# Side-chain swaps in an antibody Fv against a DUF5679 protein

The target is a DUF5679 domain-containing protein from Anaerolineae.

Target sequence: MTCFKCKRRFELDPIFVGFELHKLKKKNPSHYQAVCPACRAITKMSVKEMQAELDESAAEIEKMVADYEEEKAKAKAEKKAARKAKTEAKEEETVAEE

Starting Fv, numbered sequentially along each chain: VH: QVQLQESGPGLVAPSQSLSITCTVSGFGSMLGYFNWVRQPPGKGLEWLGMITPTGSPFYNSALKSRLSISKDNSKSQVFLKMNSLHTDDTARYYCARAFQQLMEYWGQGTTLTVSS VL: DIVLTQSPASLSASVGETVTITCRASGNLDDNLAWYQQKQGKSPQLLVYYADYLEDGVPSRFSGSGSGTQYSLKINSLQPDDFGSYYCQHYYGGQDTFGGGTKLEIK

The predicted pose of the binder on its target:
Amino acid sequence: MTCFKCKRRFELDPIFVGFELHKLKKKNPSHYQAVCPACRAITKMSVKEMQAELDESAAEIEKMVADYEEEKAKAKAEKKAARKAKTEAKEEETVAEE
Amino acid sequence: QVQLQESGPGLVAPSQSLSITCTVSGFGSMLGYFNWVRQPPGKGLEWLGMITPTGSPFYNSALKSRLSISKDNSKSQVFLKMNSLHTDDTARYYCARAFQQLMEYWGQGTTLTVSS
Amino acid sequence: DIVLTQSPASLSASVGETVTITCRASGNLDDNLAWYQQKQGKSPQLLVYYADYLEDGVPSRFSGSGSGTQYSLKINSLQPDDFGSYYCQHYYGGQDTFGGGTKLEIK
């Protein structure tokens, strides 16, 4: 694609584009906001015009989304378990002091 | 489960340089945009800069001459360097991971004190 | 560069009240504006993106609105847990990305 401001060409990774679009699914935007790596200007790209590349990468996009959501769920579960263990340790300390 | 953890020197003298490392964990890739944000005691948030997924850094124009942001994907680390420190650079420094420029994940921050 | 001006700088309100915080931009943001909450001693947390979309897990008493150069965050039925600082952030081609903040104190 071409930056609308500085006119430099740069490539988009359709797997990463698809992942970022997944995070915006509530909005379901018609355009992806691409950040130019040379000048930081935002160029809007039609999702419809990217659809063939997104479809070709659908399996990789789905895997990246699944891996990300799994790591989020694992991290949340570990945080909950650590909080529970801290609570149980405090209760055990209190009983021992009695 | 901390996905971002900052580490830095804590105390530095004026005119010297700062290096802070953000270690990314809990997800196996360096996906997204990594931002540096600081907050002086009792004050607001100040954006320092960011690095794109492909490694292009961008900086707050007021601080650009003193800043350097880089990353090492193989080590899952993002780096902030700041030269010529002043006492007013005393702040809590955060790294934040963004998707679509939205800072969804923040480290706990690390405090830098610049004092003689 | 686009500058964000938040108002008020501080605000005191009672539990159950409705409050509104504003963020004015020096140039059009095309709804590329987010709101963050920072509780005392904690890191900021994303509340609102694209001006009026709530981040997952944010209570529905929070709402964003606005367009162009003027945006607002509204908190209905203020709860004790809502006190802290609030920041707007633009992510549309600017250098300075945060507003000056609004400190919300519960009476």
């Amino acid at each position: 694609m071409t930056c609308f401001k500085c006119k430099r060409r740069f490539e988009l990774d359709p797997i990463f584009v698809g992942f970022e679009l997944h995070k915006l699914k509530k909005k379901n935007p018609s355009h992806y906001q691409a950040v130019c790596p040379a000048c930081r200007a935002i160029t809007k790209m039609s999702v419809k015009e990217m659809q063939a590349e997104l479809d070709e990468s659908a399996a990789e996009i789905e895997k990246m989304v699944a891996d990300y959501e799994e790591e989020k769920a694992k991290a949340k579960a570990e945080k909950k378990a650590a909080r529970k263990a801290k609570t149980e340790a405090k209760e055990e300390e209190t009983v021992a002091e009695e | 489960q901390v996905q971002l953890q900052e580490s830095g020197p804590g105390l530095v003298a004026p005119s010297q340089s700062l290096s802070i490392t953000c270690t990314v964990s809990g997800f196996g890739s360096m996906l997204g945009y990594f931002n540096w944000v600081r907050q002086p005691p009792g004050k607001g948030l100040e954006w320092l800069g960011m690095i794109t997924p492909t490694g292009s850094p961008f900086y707050n124009s007021a601080l650009k001459s003193r800043l350097s942001i880089s990353k090492d994907n193989s080590k899952s680390q993002v780096f902030l360097k700041m030269n010529s420190l002043h006492t007013d650079d005393t702040a809590r420094y955060y790294c934040a991971r963004a998707f679509q420029q939205l800072m969804e994940y923040w480290g706990q921050g690390t405090t830098l004190t610049v004092s003689s | 560069d686009i500058v964000l001006t938040q108002s008020p700088a501080s605000l005191s309100a009672s539990v159950g009240e409705t409050v509104t915080i504003t963020c004015r931009a020096s140039g059009n943001l095309d709804d590329n504006l987010a709101w963050y909450q920072q509780k005392q001693g904690k890191s900021p947390q994303l509340l609102v993106y694209y001006a009026d979309y709530l981040e997952d897990g944010v209570p529905s008493r929070f709402s964003g609105s606005g367009s162009g150069t003027q945006y607002s965050l509204k908190i209905n039925s203020l709860q004790p847990d809502d006190f802290g600082s609030y920041y707007c952030q633009h992510y549309y081609g600017g250098q300075d990305t945060f507003g000056g903040g609004t400190k919300l104190e519960i009476k």

All structures are computed rather than measured, so every effect on binding is a prediction.

## Light p.Tyr92Phe

Light p.Tyr92Phe leaves predicted binding essentially unchanged, and the starting design remains the parent. This CDR-L3 tyrosine only grazes target Gln33, Ile42 and Lys44, and phenylalanine makes no lasting contact, so the hydroxyl appears dispensable.

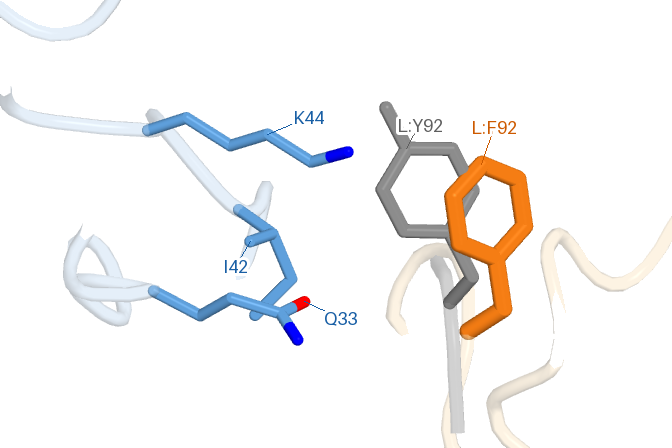
Light p.Tyr92Phe, with the old side chain gray, the new one orange, and target Gln33, Ile42 and Lys44 blue. Each close-up shows one of several predicted models, with close polar atoms joined by dashes; the text follows the consensus of the predictions, so the two can differ.

## Heavy p.Gly32Thr and p.Phe99Val

With heavy p.Gly32Thr and p.Phe99Val, predicted affinity falls sharply. In the parent, heavy Gly32 brushes target Phe16, while Phe99 in CDR-H3 rests against target helix residues Phe16, Phe19 and Lys23. The mutant cannot be placed reliably, so lost aromatic packing or crowding by threonine remains conjecture.

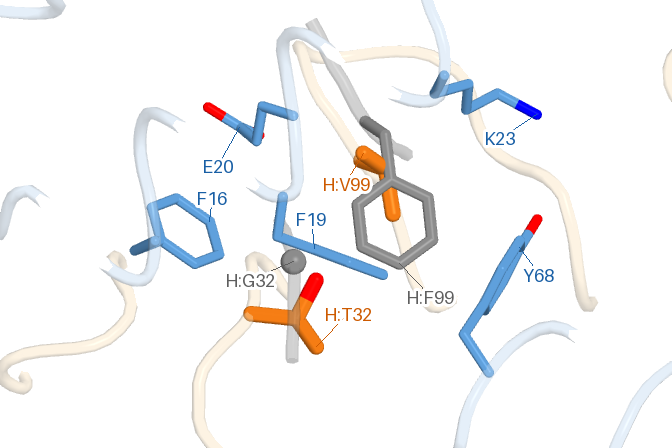
Heavy p.Gly32Thr and p.Phe99Val with target Phe16, Phe19 and Lys23.

## Heavy p.Gln101Gly and light p.Tyr92Asp

Combining heavy p.Gln101Gly with light p.Tyr92Asp is expected to reduce affinity. Glycine gives up the glutamine's packing against target Val35 and may loosen CDR-H3. Light Asp92 merely skims target Ile42, apparently offering little in return.

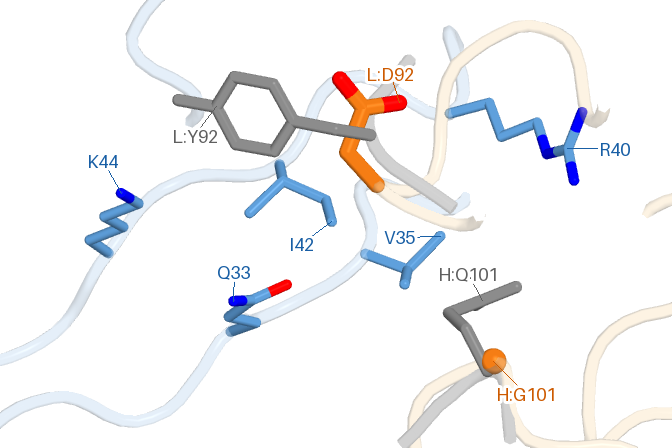
Heavy p.Gln101Gly and light p.Tyr92Asp with target Val35, Arg40 and Ile42.

## Light p.Tyr91Trp and p.Gly93Ser

The mutant carrying light p.Tyr91Trp and p.Gly93Ser is predicted to bind more tightly and becomes the parent. Both old residues scarcely reach target Ile42. Tryptophan now hydrogen-bonds to target Gln33, while serine has no stable partner. Heavy Gln100 gains a bond to the backbone of target Gln33, and heavy Phe99 meets target Glu20. Firmer anchoring of the Gln33 strand may explain the gain, though neither swap is tested alone.

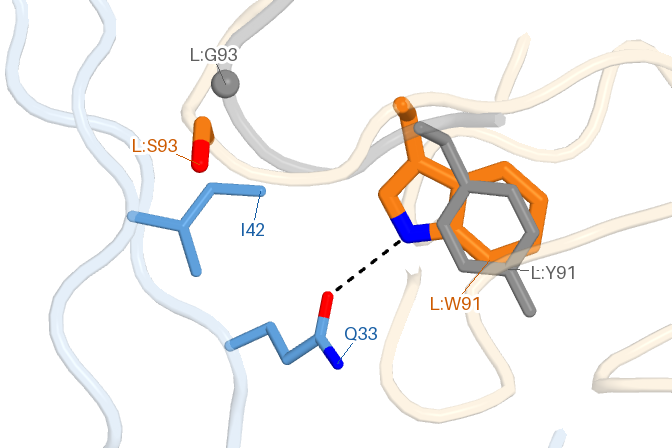
Light p.Tyr91Trp and p.Gly93Ser with target Gln33 and Ile42.

## Heavy p.Phe99Met and light p.Tyr49Asp

Heavy p.Phe99Met with light p.Tyr49Asp makes the Fv far less likely to bind, by the model. The swaps remove one ring from target Phe16, Phe19, Glu20 and Lys23, and another from target Leu24, a poor partner for charged aspartate. No dependable complex emerges to show which loss matters more.

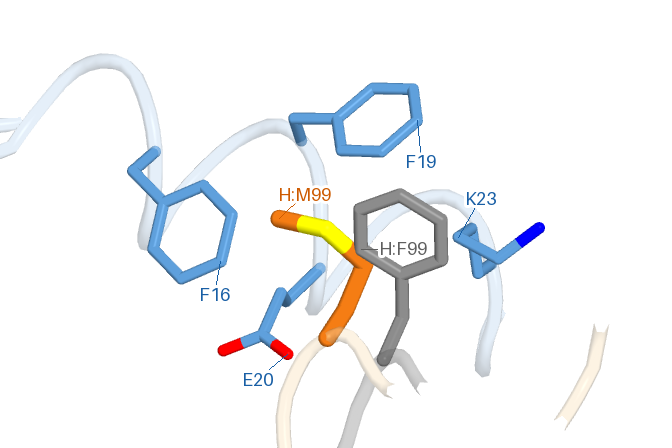
Heavy p.Phe99Met, overlaid on the parent's pose, with target Phe16, Phe19, Glu20 and Lys23.

## Light p.Tyr53Ile and p.Gly94Ala

After light p.Tyr53Ile and p.Gly94Ala, predicted binding is reduced. Isoleucine keeps the tyrosine's contacts with target Lys26 and Lys27, and alanine turns a glancing contact with target Arg40 into a backbone hydrogen bond. These local changes do not explain the decline. Distant losses may contribute, as heavy Gln1 leaves target Ala75 and heavy Phe27 leaves target Met64.

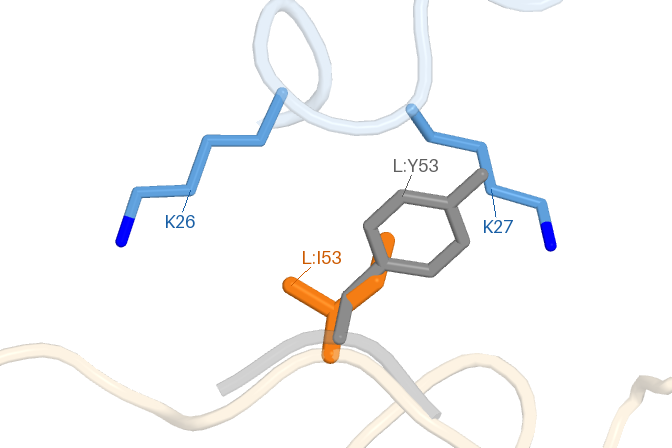
Light p.Tyr53Ile with target Lys26 and Lys27.

## Heavy p.Phe27Tyr and p.Phe99Asn

Together, heavy p.Phe27Tyr and p.Phe99Asn greatly lower predicted affinity. The parent's heavy Phe27 lies against target Phe19, Met64, Asp67, Tyr68 and Glu71. An added hydroxyl may fit poorly there, and small, polar asparagine seems ill suited to target Phe16 and Phe19, but the mutant's placement is too uncertain to tell.

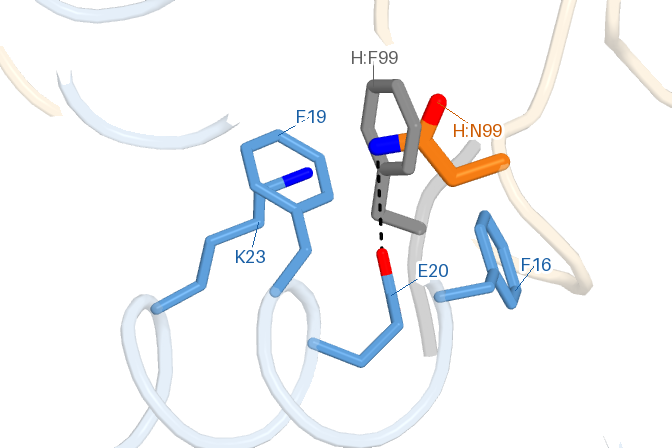
Heavy p.Phe99Asn with target Phe16, Phe19, Glu20 and Lys23.

## Heavy p.Phe27Asp and light p.Tyr53Glu

With heavy p.Phe27Asp and light p.Tyr53Glu, the Fv is predicted to bind much more weakly. Aspartate only grazes target Tyr68 and Glu71, plausibly being too short and repelled by nearby acids. Glutamate keeps target Lys27 but loses Lys26. Heavy Gln1 and Tyr105 also shed helix contacts, although heavy Gln101 gains a hydrogen bond to target Arg40.

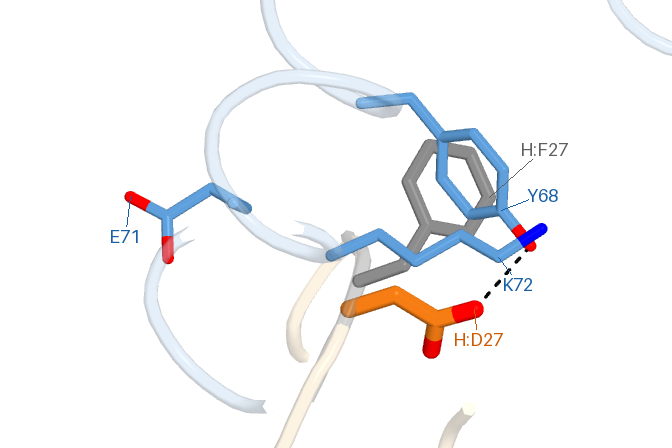
Heavy p.Phe27Asp, with the parent overlaid on the new pose, beside target Tyr68, Glu71 and Lys72.

## Heavy p.Gln100Ala and light p.Tyr92Asp

Pairing heavy p.Gln100Ala with light p.Tyr92Asp is expected to enhance affinity, and both swaps are carried forward. Alanine gives up hydrogen bonds to target Glu20 and Gln33 and contact with Tyr32, yet keeps its backbone bond to Glu20 and packing against Glu20 and Leu24. Light position 92, previously unengaged, forms a backbone hydrogen bond with target Arg40, while light Ser93 meets target Ala41 and bonds to the Ile42 backbone.

This grip on the strand may outweigh the losses, which include contacts by heavy Gln1 and Trp47. Light Asp92 lacks its bond in the earlier mutant, so any benefit probably depends on its neighbors.

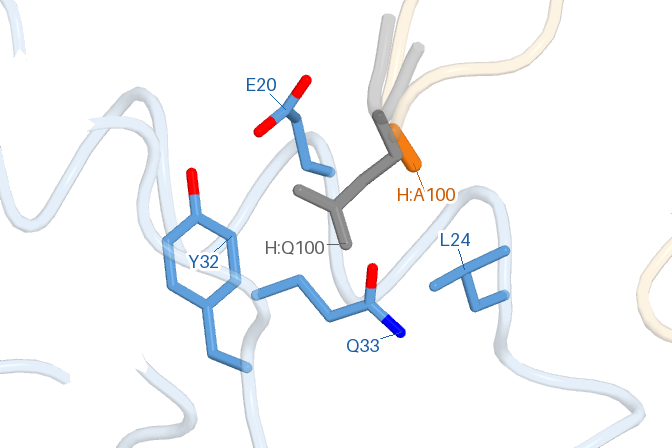
Heavy p.Gln100Ala with target Glu20, Leu24, Tyr32 and Gln33.

## Heavy p.Phe58Trp and light p.Leu54Val

Heavy p.Phe58Trp plus light p.Leu54Val lowers predicted affinity. Valine preserves the backbone bond to target Lys26. Tryptophan still covers target Ala38, Cys39 and Arg40 but loses Pro37, and heavy Met50, Pro53 and Ser56 lose packing too. The larger ring may displace CDR-H2.

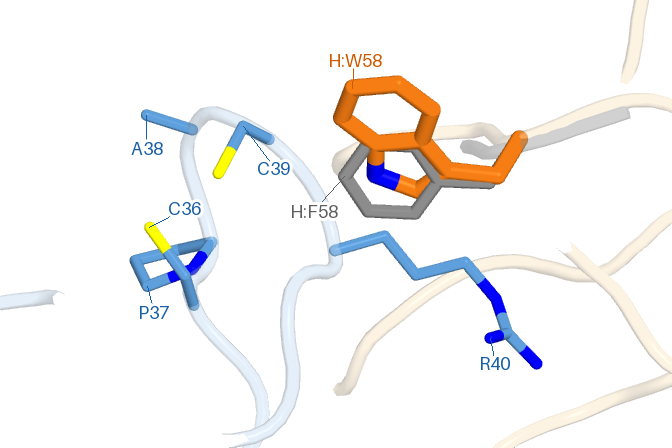
Heavy p.Phe58Trp with target Cys36 through Arg40.

## Heavy p.Phe27Pro and p.Phe58Tyr

The heavy p.Phe27Pro and p.Phe58Tyr mutant is less likely to bind, by the model. Proline retains only target Glu71 from the phenylalanine's broad footprint. Tyrosine bonds to the backbone of target Cys39 but leaves Pro37 and Ala38. Lost packing at either site could be responsible.

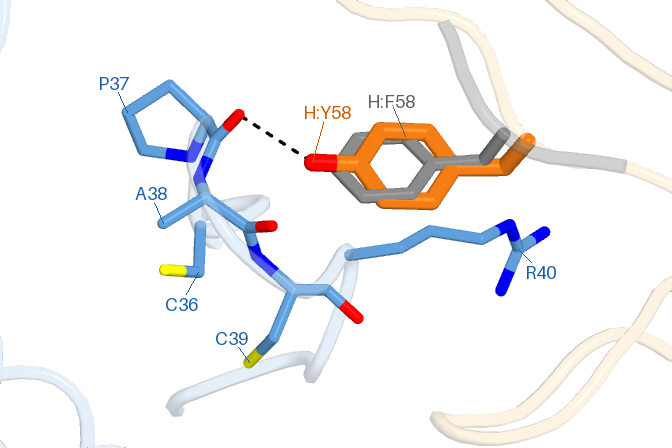
Heavy p.Phe58Tyr with target Cys36 through Arg40.

## Heavy p.Gly28Tyr

With heavy p.Gly28Tyr alone, predicted affinity rises, giving a new parent. Where glycine makes no persistent contact, tyrosine lies against target Met64 and Asp67 and hydrogen-bonds to the latter. A ring with a polar tip appears to suit this partly hydrophobic, partly acidic helix face. Heavy Gln1 also regains target Glu71 and Ala75, and heavy Glu104 replaces Tyr105 against target Tyr68.

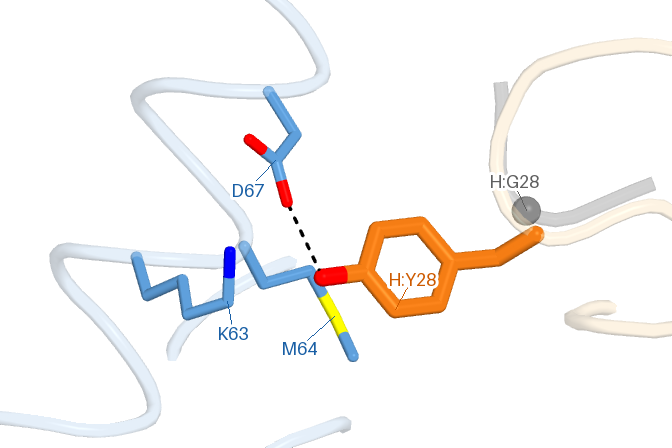
Heavy p.Gly28Tyr with target Lys63, Met64 and Asp67.

## Heavy p.Phe99Met and light p.Tyr53Glu

When heavy p.Phe99Met accompanies light p.Tyr53Glu, predicted binding is reduced. Methionine maintains contact with target Phe16 and Phe19. Glutamate keeps target Lys26 but loses Lys27, which forms a salt bridge with light Asp52. Heavy Phe27 withdraws from target Phe19, Met64 and Asp67, suggesting that one or both replaced rings support packing beyond their own sites.

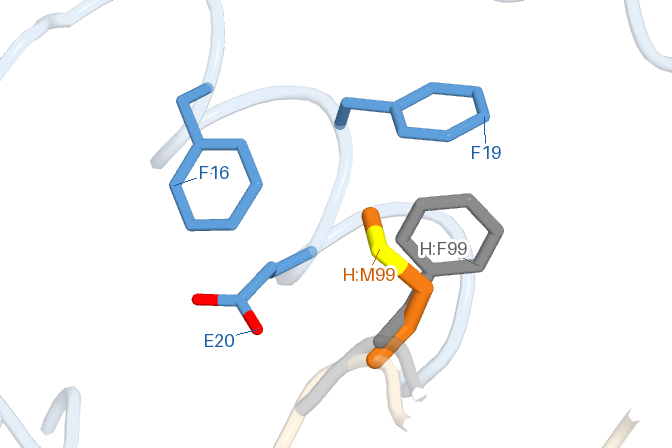
Heavy p.Phe99Met with target Phe16, Phe19 and Glu20.

## Light p.Ser93Asp

For light p.Ser93Asp, predicted binding is about the same, so serine stays. Both residues contact target Ala41 and bond to the Ile42 backbone. Aspartate also reaches target Phe4, with no evident benefit.

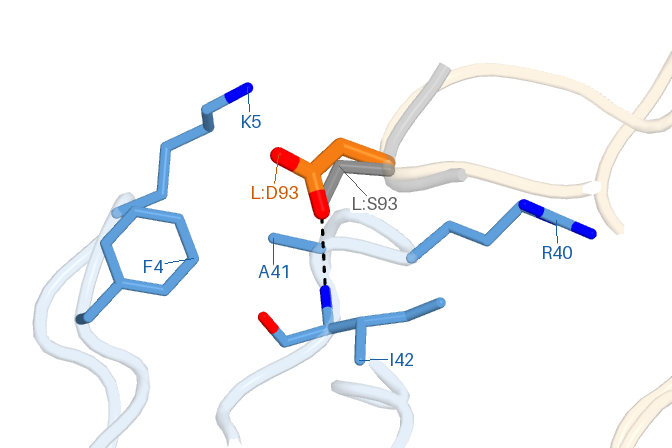
Light p.Ser93Asp with target Phe4, Ala41 and Ile42.

## Heavy p.Phe58Tyr and p.Leu102Lys

Heavy p.Phe58Tyr with p.Leu102Lys is expected to reduce affinity severely. Tyrosine bonds to the backbone of target Cys36 and Pro37 but stops packing against Ala38 and Cys39. Lysine replaces a leucine that skims target Leu24, placing positive charge near target Lys23. Heavy Ser56, Ala100 and Glu104 also lose contacts. Repulsion plausibly contributes, though the swaps are not separated.

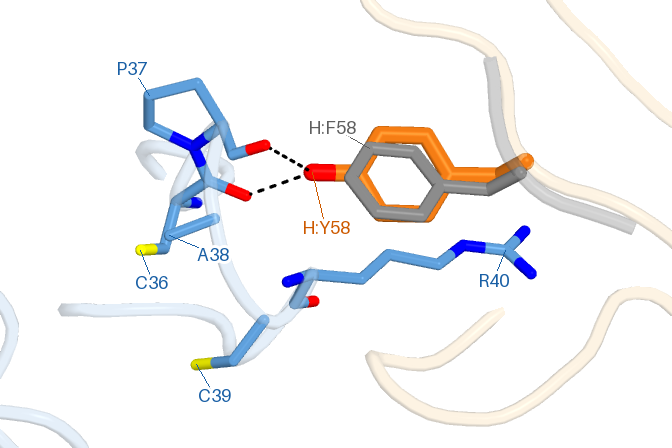
Heavy p.Phe58Tyr with target Cys36 through Arg40.

## The resulting design

The best design carries heavy p.Gly28Tyr and p.Gln100Ala with light p.Tyr91Trp, p.Tyr92Asp and p.Gly93Ser. It is predicted to bind far more tightly than the starting Fv, through a confidently modeled interface.

Final sequence: VH: QVQLQESGPGLVAPSQSLSITCTVSGFYSMLGYFNWVRQPPGKGLEWLGMITPTGSPFYNSALKSRLSISKDNSKSQVFLKMNSLHTDDTARYYCARAFAQLMEYWGQGTTLTVSS VL: DIVLTQSPASLSASVGETVTITCRASGNLDDNLAWYQQKQGKSPQLLVYYADYLEDGVPSRFSGSGSGTQYSLKINSLQPDDFGSYYCQHWDSGQDTFGGGTKLEIK

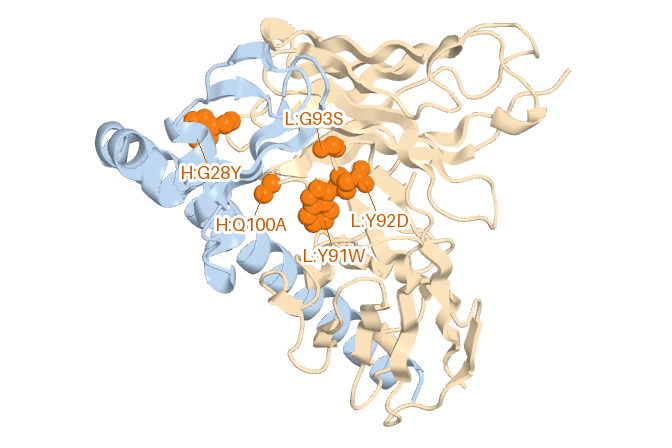
The final complex, with the target pale blue, the binder pale orange and changed side chains as orange spheres.

On the target's helices, the predictions favor aromatic residues: phenylalanine at heavy 27 and 99 across target Phe16, Phe19, Met64 and Tyr68, and tyrosine at heavy 28 beside target Asp67. They also favor heavy Phe58 on the target's Pro37 loop and light Tyr49 and Tyr53 by target Leu24, Lys26 and Lys27. The target's strands appear to reward hydrogen bonds from light Trp91, Asp92 and either serine or aspartate at 93, while alanine suffices at heavy 100.

Mostly on the evidence of paired swaps, the predictions argue against removing those rings, enlarging or hydroxylating heavy Phe58, trimming heavy Gln101 to glycine, or placing like charges near target Lys23 or Glu71.